Reshaping a nanobody against a Paenibacillus DUF3219 protein

The target, a DUF3219 domain-containing protein from Paenibacillus, had this sequence: MTHSDTPVLIRLGDLEIQATQYEDKLFSPSGNSSEPERKWISFDFVITGGQEYHDVTTLLYHPTVEVQVPDRQLQFQAAVHNYFTSVPRLEKDSDTVDVHLELIETIPSNG

The starting nanobody was: QVQLVESGGGSVQAGGSLRLSCAASGYISSIIEIAWFRQAPGKGDERVAVIDIRSGSTNYADSVKGRFTISQDNAKNTVYLQMNSLKPEDTALYYCASLYRDEDEGVRPNWGQGTQVTVSS

Modelled complex:
Amino acid sequence: MTHSDTPVLIRLGDLEIQATQYEDKLFSPSGNSSEPERKWISFDFVITGGQEYHDVTTLLYHPTVEVQVPDRQLQFQAAVHNYFTSVPRLEKDSDTVDVHLELIETIPSNG
Amino acid sequence: QVQLVESGGGSVQAGGSLRLSCAASGYISSIIEIAWFRQAPGKGDERVAVIDIRSGSTNYADSVKGRFTISQDNAKNTVYLQMNSLKPEDTALYYCASLYRDEDEGVRPNWGQGTQVTVSS
């Protein structure tokens, strides 16, 4: 488990996020040696209403997203594993929402 | 598991109005938000409106602000998209989607099949 008091830059597709409470690990389902380990990340961040809320939450509807964490030299395709927020107030662009997001590496089907 | 069924599409003249419905069924207590997307011919998907089910807070794409209104009727488990001042460029397949919480899988999207809206000049 990695933990840092300073923000960690995470790129999700074209979005850049300054994250806190950042963790990463390798996830191994059930210990089955025939399945590859998957990268997993977990982090918190704050978004504003308006365009940032739109862009971030639209990401959650995609089956996969490209994740980059440059400080950790990580790059992988991921699906949303967990997401929860403070209760959103979205009436103004200045409104904020606290977000927790967990992403797990996908194993692409060959095609 | 959540199922979404859209209705209310059709053809209208520019300047007209339509109201789309998105009826939710199944494990509806797990729904976090419901959104409307549209796919115009030759274009990618655009999320035009979203409503957070618990708070009623809404968000809109700039292309539809002031013309479209998303709302909910909790008694009917239905979300509406009121579309006013329609333009030919609003012509698209409109479909609803939800984010819902699965006890085992975390947050998942779910998609309806869509309803066609055609706006003629």
């Amino acid at each position: 488990m990695t933990h840092s008091d300073t923000p960690v830059l995470i790129r999700l597709g074209d979005l850049e996020i300054q994250a806190t409470q950042y963790e990463d690990k390798l996830f191994s389902p059930s210990g089955n040696s025939s399945e590859p380990e998957r990268k997993w990340i977990s982090f918190d961040f704050v978004i504003t209403g308006g365009q940032e809320y739109h862009d971030v939450t639209t990401l959650l509807y995609h089956p996969t997203v490209e994740v980059q964490v440059p400080d950790r030299q990580l790059q992988f395709q991921a699906a949303v594993h967990n997401y929860f927020t403070s209760v959103p107030r979205l009436e103004k662009d200045s409104d904020t929402v606290d977000v927790h997001l967990e992403l797990i590496e996908t194993i692409p089907s060959n095609g | 598991q959540v199922q979404l069924v859209e209705s209310g599409g059709g053809s209208v003249q520019a300047g007209g109005s339509l109201r789309l419905s998105c009826a939710a069924s199944g494990y509806i207590s797990s729904i976090i938000e419901i959104a409307w997307f549209r796919q115009a011919p030759g274009k990618g998907d655009e999320r035009v409106a979203v409503i957070d089910i618990r708070s009623g807070s809404t968000n809109y794409a700039d292309s539809v602000k002031g013309r479209f209104t998303i709302s909910q009727d909790n008694a009917k488990n239905t979300v509406y998209l009121q579309m006013n001042s329609l333009k030919p460029e609003d012509t698209a397949l409109y479909y609803c989607a939800s984010l819902y919480r699965d006890e085992d899988e975390g947050v998942r999207p779910n998609w309806g099949q869509g309803t066609q809206v055609t706006v003629s000049s």

The site comprised a target helix bearing Y53, H54, T57, T58, L60 and Y61, a neighbouring stretch of strand from V80 to T85, and the loop beyond. Residues are numbered sequentially along each chain, with no antibody scheme, and every mutation is in the nanobody. All structures and binding outcomes were computed, and nothing was measured. Each mutant was compared with the working design, the best so far.

The first mutant combined S57R, S98M and R101L. In CDR2, S57 had contacted the target's P88 and L90. In CDR3, S98 had grazed target Y61, and R101 had hydrogen-bonded to target N82 and the Y83 backbone. Modelled with the target, this mutant seemed a weaker binder. It had no reliable placement, though losing R101's hydrogen bonds may have contributed.

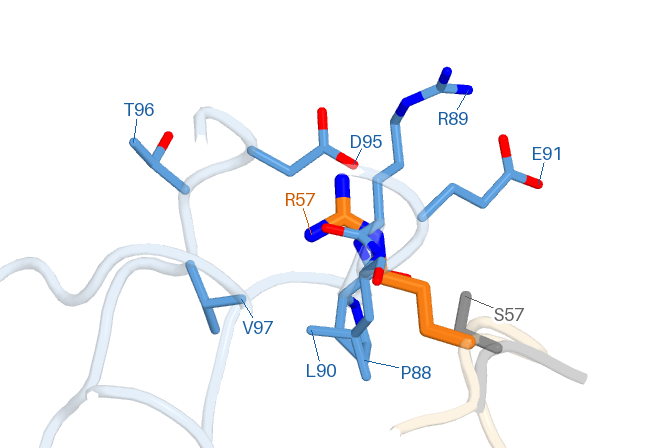
S57R overlaid on the earlier pose near target P88 and L90, with the old side chain gray, the new one orange and target residues blue. Here and below, any dashes link polar atoms that lie close in one sampled model; only those that persist from model to model count as bonds in the text.

Next came E33I with R101K. E33, in CDR1, had lain against target Y61 and hydrogen-bonded to it, while R101 had held the target's strand. So here was the prediction: much poorer binding. The model could not settle on a pose. Isoleucine cannot hydrogen-bond through its side chain, so Y61 may have been left wanting a partner.

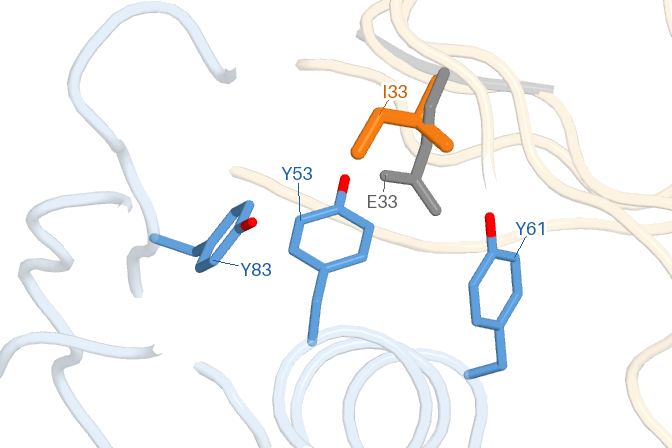
E33I overlaid on the earlier pose, with target Y53, Y61 and Y83.

Another mutant paired E33I, at that same Y61 contact, with S55Q, at a CDR2 serine that had brushed target P88. Predicted affinity fell sharply, again without a dependable pose. R101 was intact this time, which cast suspicion on the shared E33I, at least in these surroundings.

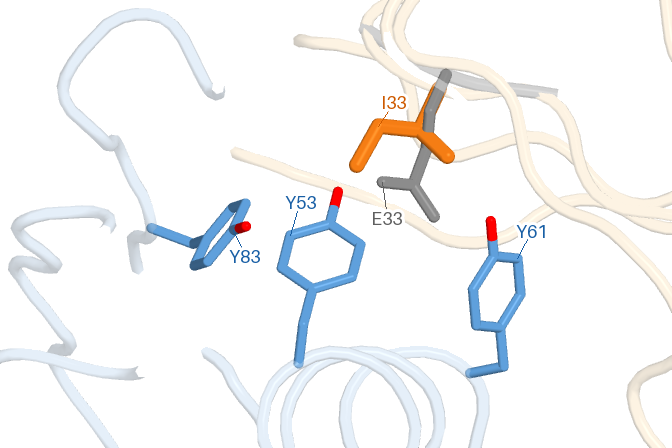
E33I overlaid on the earlier pose beside target Y53, Y61 and Y83.

D52N and E105Q turned two acids into amides. D52, in CDR2, had rested on target P88, and E105, in CDR3, had skimmed target H81. Computed binding came out about equal, and the starting nanobody remained the working design. N52 lightly touched target T85, and Q105 target V80, suggesting that neither charge mattered much here.

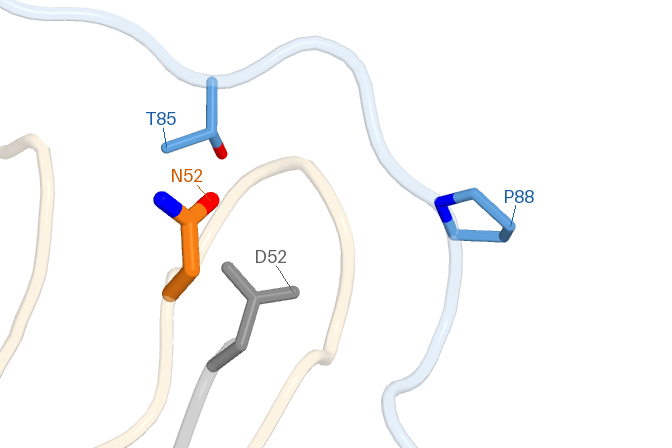
D52N with target T85 and P88.

L99I and V107W both lay in CDR3, where L99 had nestled against target L60 and Y61, and V107 against target Y83. The pair was expected to weaken binding greatly. No trustworthy complex emerged. Both residues stayed hydrophobic, so shape was the likelier problem: isoleucine branches nearer the backbone, and tryptophan is far bigger than valine.

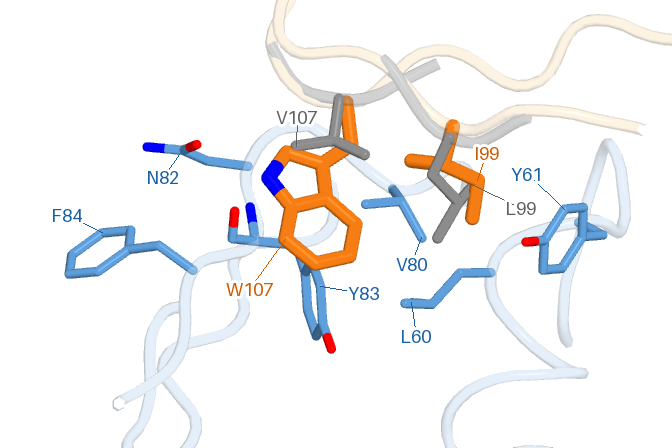
V107W and L99I overlaid on the earlier pose, with target L60, Y61 and Y83.

Then came A35Q, L99R and G106P. A35, in CDR1, had just reached target Y61, L99 had covered target L60 and Y61, and G106, in CDR3, had grazed target H81. The modelled mutant looked a far weaker binder, and its placement was uncertain. A charge on that greasy patch could have been costly, as could crowding from glutamine or stiffening from proline.

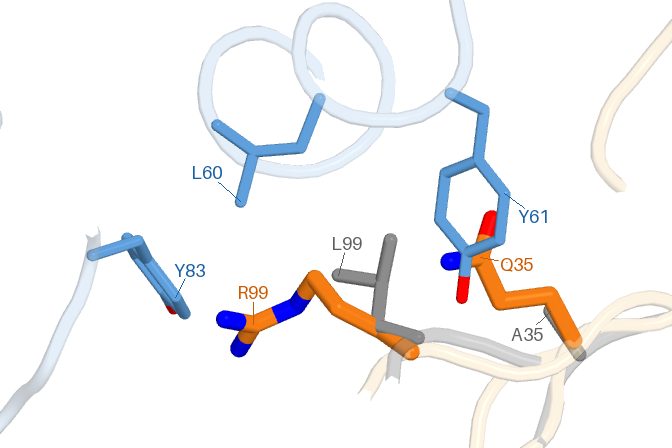
L99R and A35Q overlaid on the earlier pose, with target L60, Y61 and Y83.

E33Q, D52I and S98N changed the hydrogen-bond partner of target Y61, the aspartate against target P88, and the serine at Y61's edge. Here the forecast was poorer binding. Glutamine can still hydrogen-bond, but without a credible pose the contacts offered no explanation.

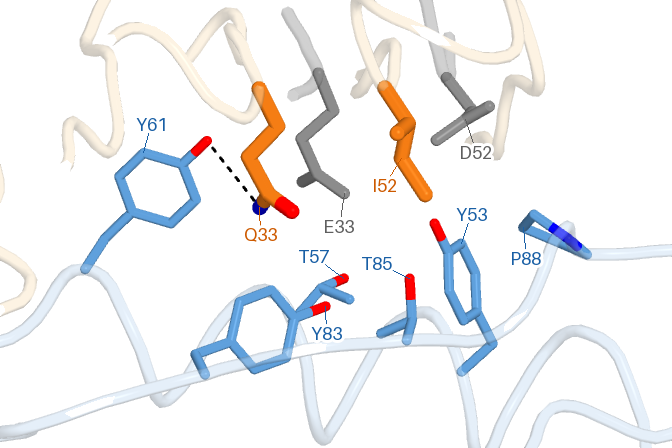
E33Q and D52I with target Y61, T85 and P88.

E33W arrived with E105N, replacing the glutamate bonded to target Y61 and the one skimming target H81. Computed affinity dropped steeply, and no pose was convincing. Since position 105 had already tolerated an amide, the bulky tryptophan was the likelier cause.

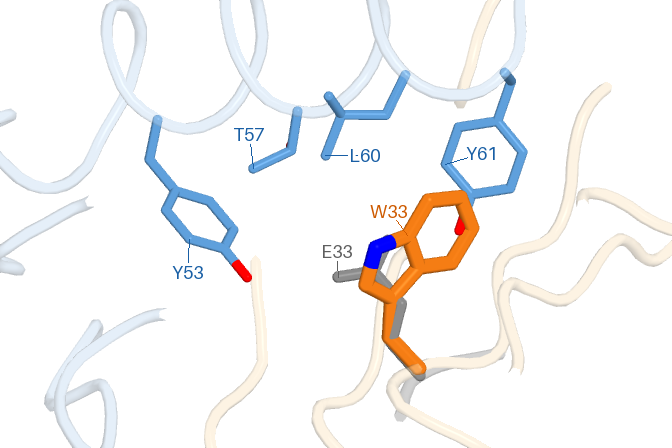
E33W overlaid on the earlier pose, with target Y53, T57, L60 and Y61.

The next mutant combined E33I, V50E and R101K. E33 had bonded to target Y61 and R101 to the target's strand, while V50, in CDR2, had only brushed target Y53 and Y61. Predicted binding came out far stronger, and this became the working design, with all three mutations carried forward.

E50 lay against target Y53 and T57 and hydrogen-bonded to T57. I33 met target Y83, and K101 leaned on target H81 and N82. Elsewhere, the nanobody's K65 gained a salt bridge to target D93, and its V107 a backbone hydrogen bond to target V80. Compare the earlier E33I and R101K mutant: the only difference was V50E, which therefore accounted for the turnaround on this background. The glutamate probably supplied a new polar anchor on the helix, freeing position 33 to be hydrophobic.

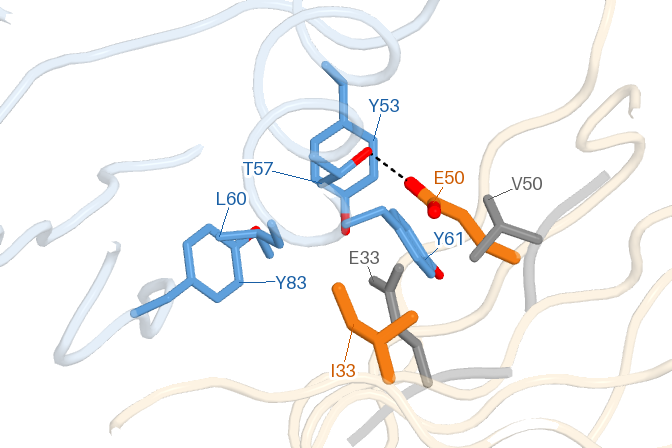
E33I and V50E with target Y53, T57, Y61 and Y83.

I33N and E50V then altered the isoleucine against target Y83 and the glutamate bonded to target T57. They were expected to weaken binding substantially. The nanobody shifted, N33 hydrogen-bonded to target Y61, and V50 hardly reached target Y53 and T57. The salt bridge went too. Apparently a bond to Y61 could not make up for the lost pair.

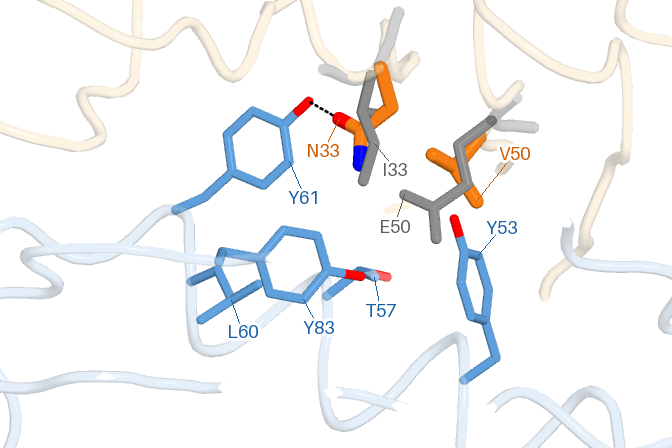
I33N and E50V with target Y53, T57, Y61 and Y83.

S29D, I33D and K101F followed. S29, in CDR1, had made no lasting contact, I33 had met target Y83, and K101 target H81 and N82. In the model, this seemed a much weaker binder. The pose moved, with D33 hydrogen-bonding to target Y53 and Y61, while neither D29 nor F101 engaged the target steadily. The new bonds perhaps failed to repay the lost packing and the cost of burying another acid.

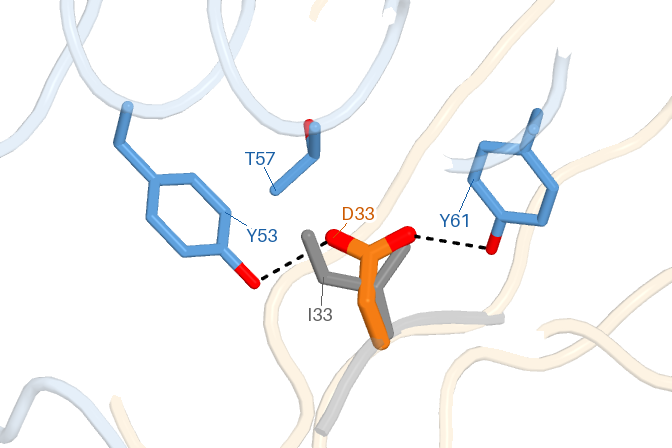
I33D with target Y53, T57 and Y61, the old binder overlaid on the new pose.

G56L and L99F enlarged a CDR2 glycine that had grazed target R89 and the leucine on target L60 and Y61. The computed verdict was much worse binding, with no reliable pose. The ring may not have fitted the leucine's space, or CDR2 may have needed glycine's flexibility.

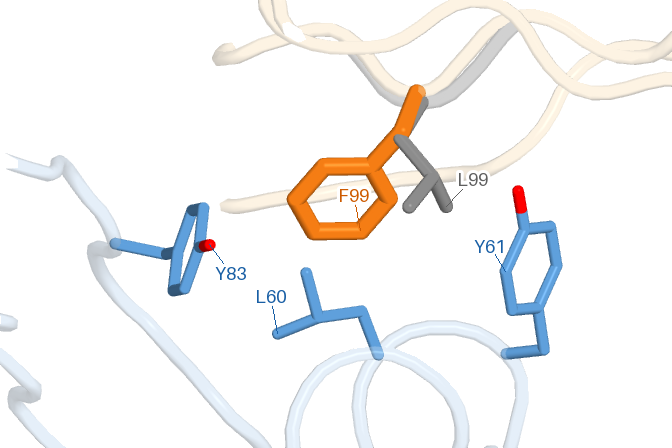
L99F overlaid on the earlier pose, with target L60, Y61 and Y83.

I32T, N59S and L99M touched all three CDRs. I32 had rested on target Y83, and L99 on target L60 and Y61. N59 had hydrogen-bonded to the target's G50 backbone and lain against its Y53 and H54. Predicted affinity fell a long way, and the complex was poorly defined. Threonine offers less hydrophobic surface, serine less reach and methionine a different shape, so any of them could have contributed.

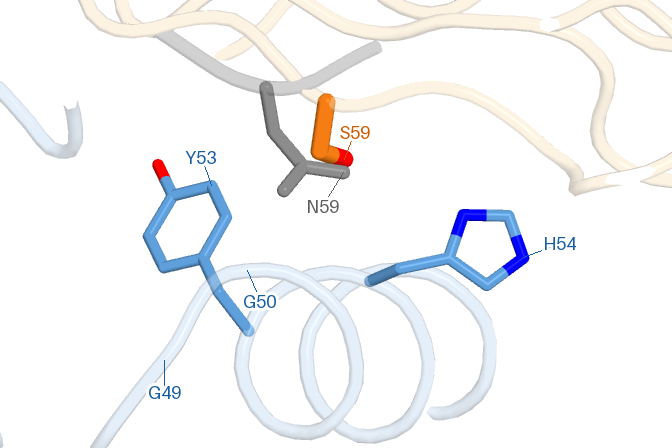
N59S with target G50, Y53 and H54.

Next were I32R, R54A and K101R. I32 had contacted target Y83, the CDR2 residue R54 had hydrogen-bonded to the target's T85 backbone, and K101 had met target H81 and N82. Modelled binding came out far weaker, without a clear pose. Arginine had served at 101 originally, so a charge beside Y83 or the loss of R54's bond seemed more suspect.

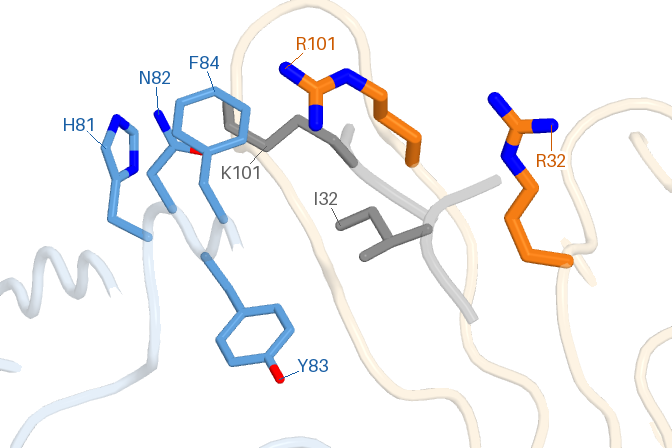
K101R and I32R with target H81, N82 and Y83.

S57F was paired with K101L. S57 had touched target L90 and hydrogen-bonded to its backbone, and K101 had lain along target H81 and N82. The pair was expected to improve binding, and both were carried into a new working design. F57 settled against target Y53, V87 and V97, while L101 kept contact with target H81. The nanobody's S55 gained a hydrogen bond to target T85, although the K65 salt bridge disappeared. Covering that hydrophobic cluster with a ring plausibly helped, but neither mutation was tested alone.

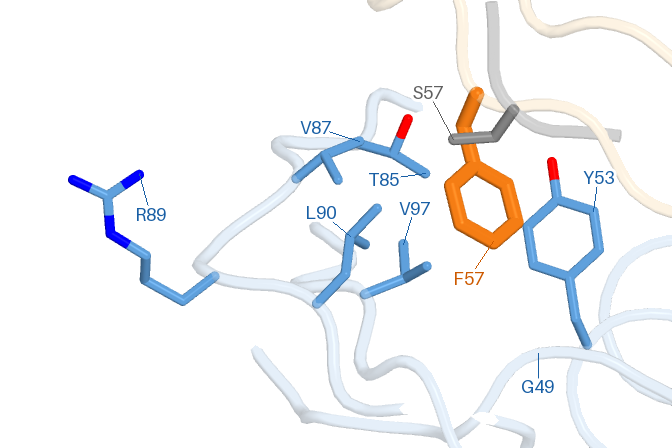
S57F with target Y53, V87, L90 and V97.

I33N and F57S replaced the isoleucine now touching target T57 and Y83 and the ring on target Y53, V87 and V97. The modelled mutant appeared a weaker binder. N33 hydrogen-bonded to target Y53 and Y61, and S57 retained only Y53. Hydrophobic contact seemed worth more than those bonds, though the blame could not be divided.

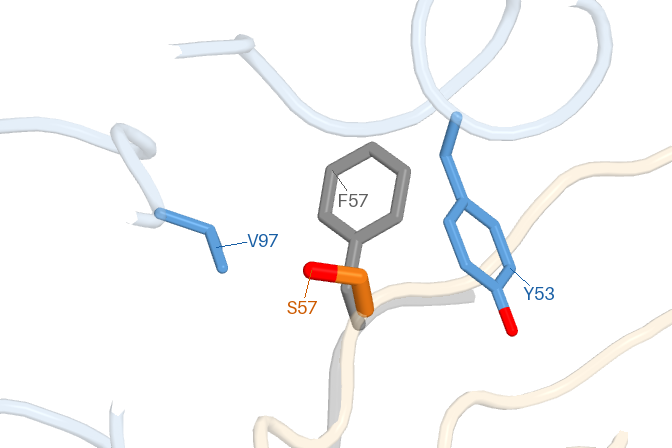
F57S with target Y53 and V97, the old binder overlaid on the new pose.

Another mutant carried D52E, L99S and E103L. D52 had by now been hydrogen-bonding to target T85, L99 had covered target L60 and Y61, and E103, in CDR3, had brushed target H81. The prediction was far poorer binding, with no secure placement. Serine probably left the hydrophobic patch uncovered, and the longer acid may have overshot T85.

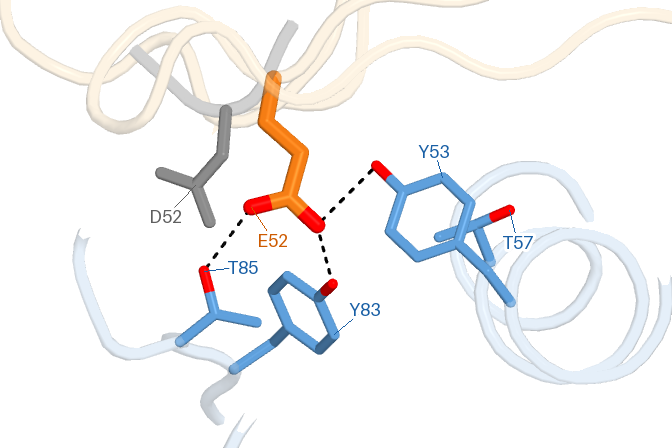
D52E with target Y53, T57, Y83 and T85.

The best design overall was therefore the S57F and K101L mutant, which differed from the start by E33I, V50E, S57F and R101L. It was predicted to bind far better than the starting nanobody, with a confidently modelled interface.

Its sequence was: QVQLVESGGGSVQAGGSLRLSCAASGYISSIIIIAWFRQAPGKGDERVAEIDIRSGFTNYADSVKGRFTISQDNAKNTVYLQMNSLKPEDTALYYCASLYLDEDEGVRPNWGQGTQVTVSS

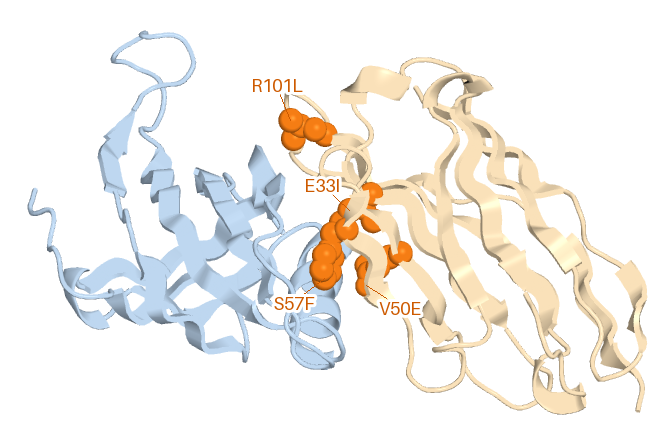
The whole final complex, with the target pale blue, the nanobody pale orange and side chains that differ from the start as orange spheres.

So what did this target want? The predictions favored hydrophobic cover for its tyrosines: the nanobody's F37, L99, P109 and W111 around Y61, its I32 and I33 against Y83, and an aromatic ring at 57 among Y53, V87 and V97. They also favored well-placed polar anchors, notably glutamate at 50 for target T57, alongside the nanobody's R47 on the helix, N59 on the G50 backbone, and D52, R54 and S55 along the strand. Position 101 could be lysine or leucine beside target H81 once E50 was present.

The predictions argued against removing E33 without supplying E50, and against returning position 33 to a polar residue afterwards. They also discouraged replacing L99, since every mutant that did so fared far worse, although always in company with other mutations.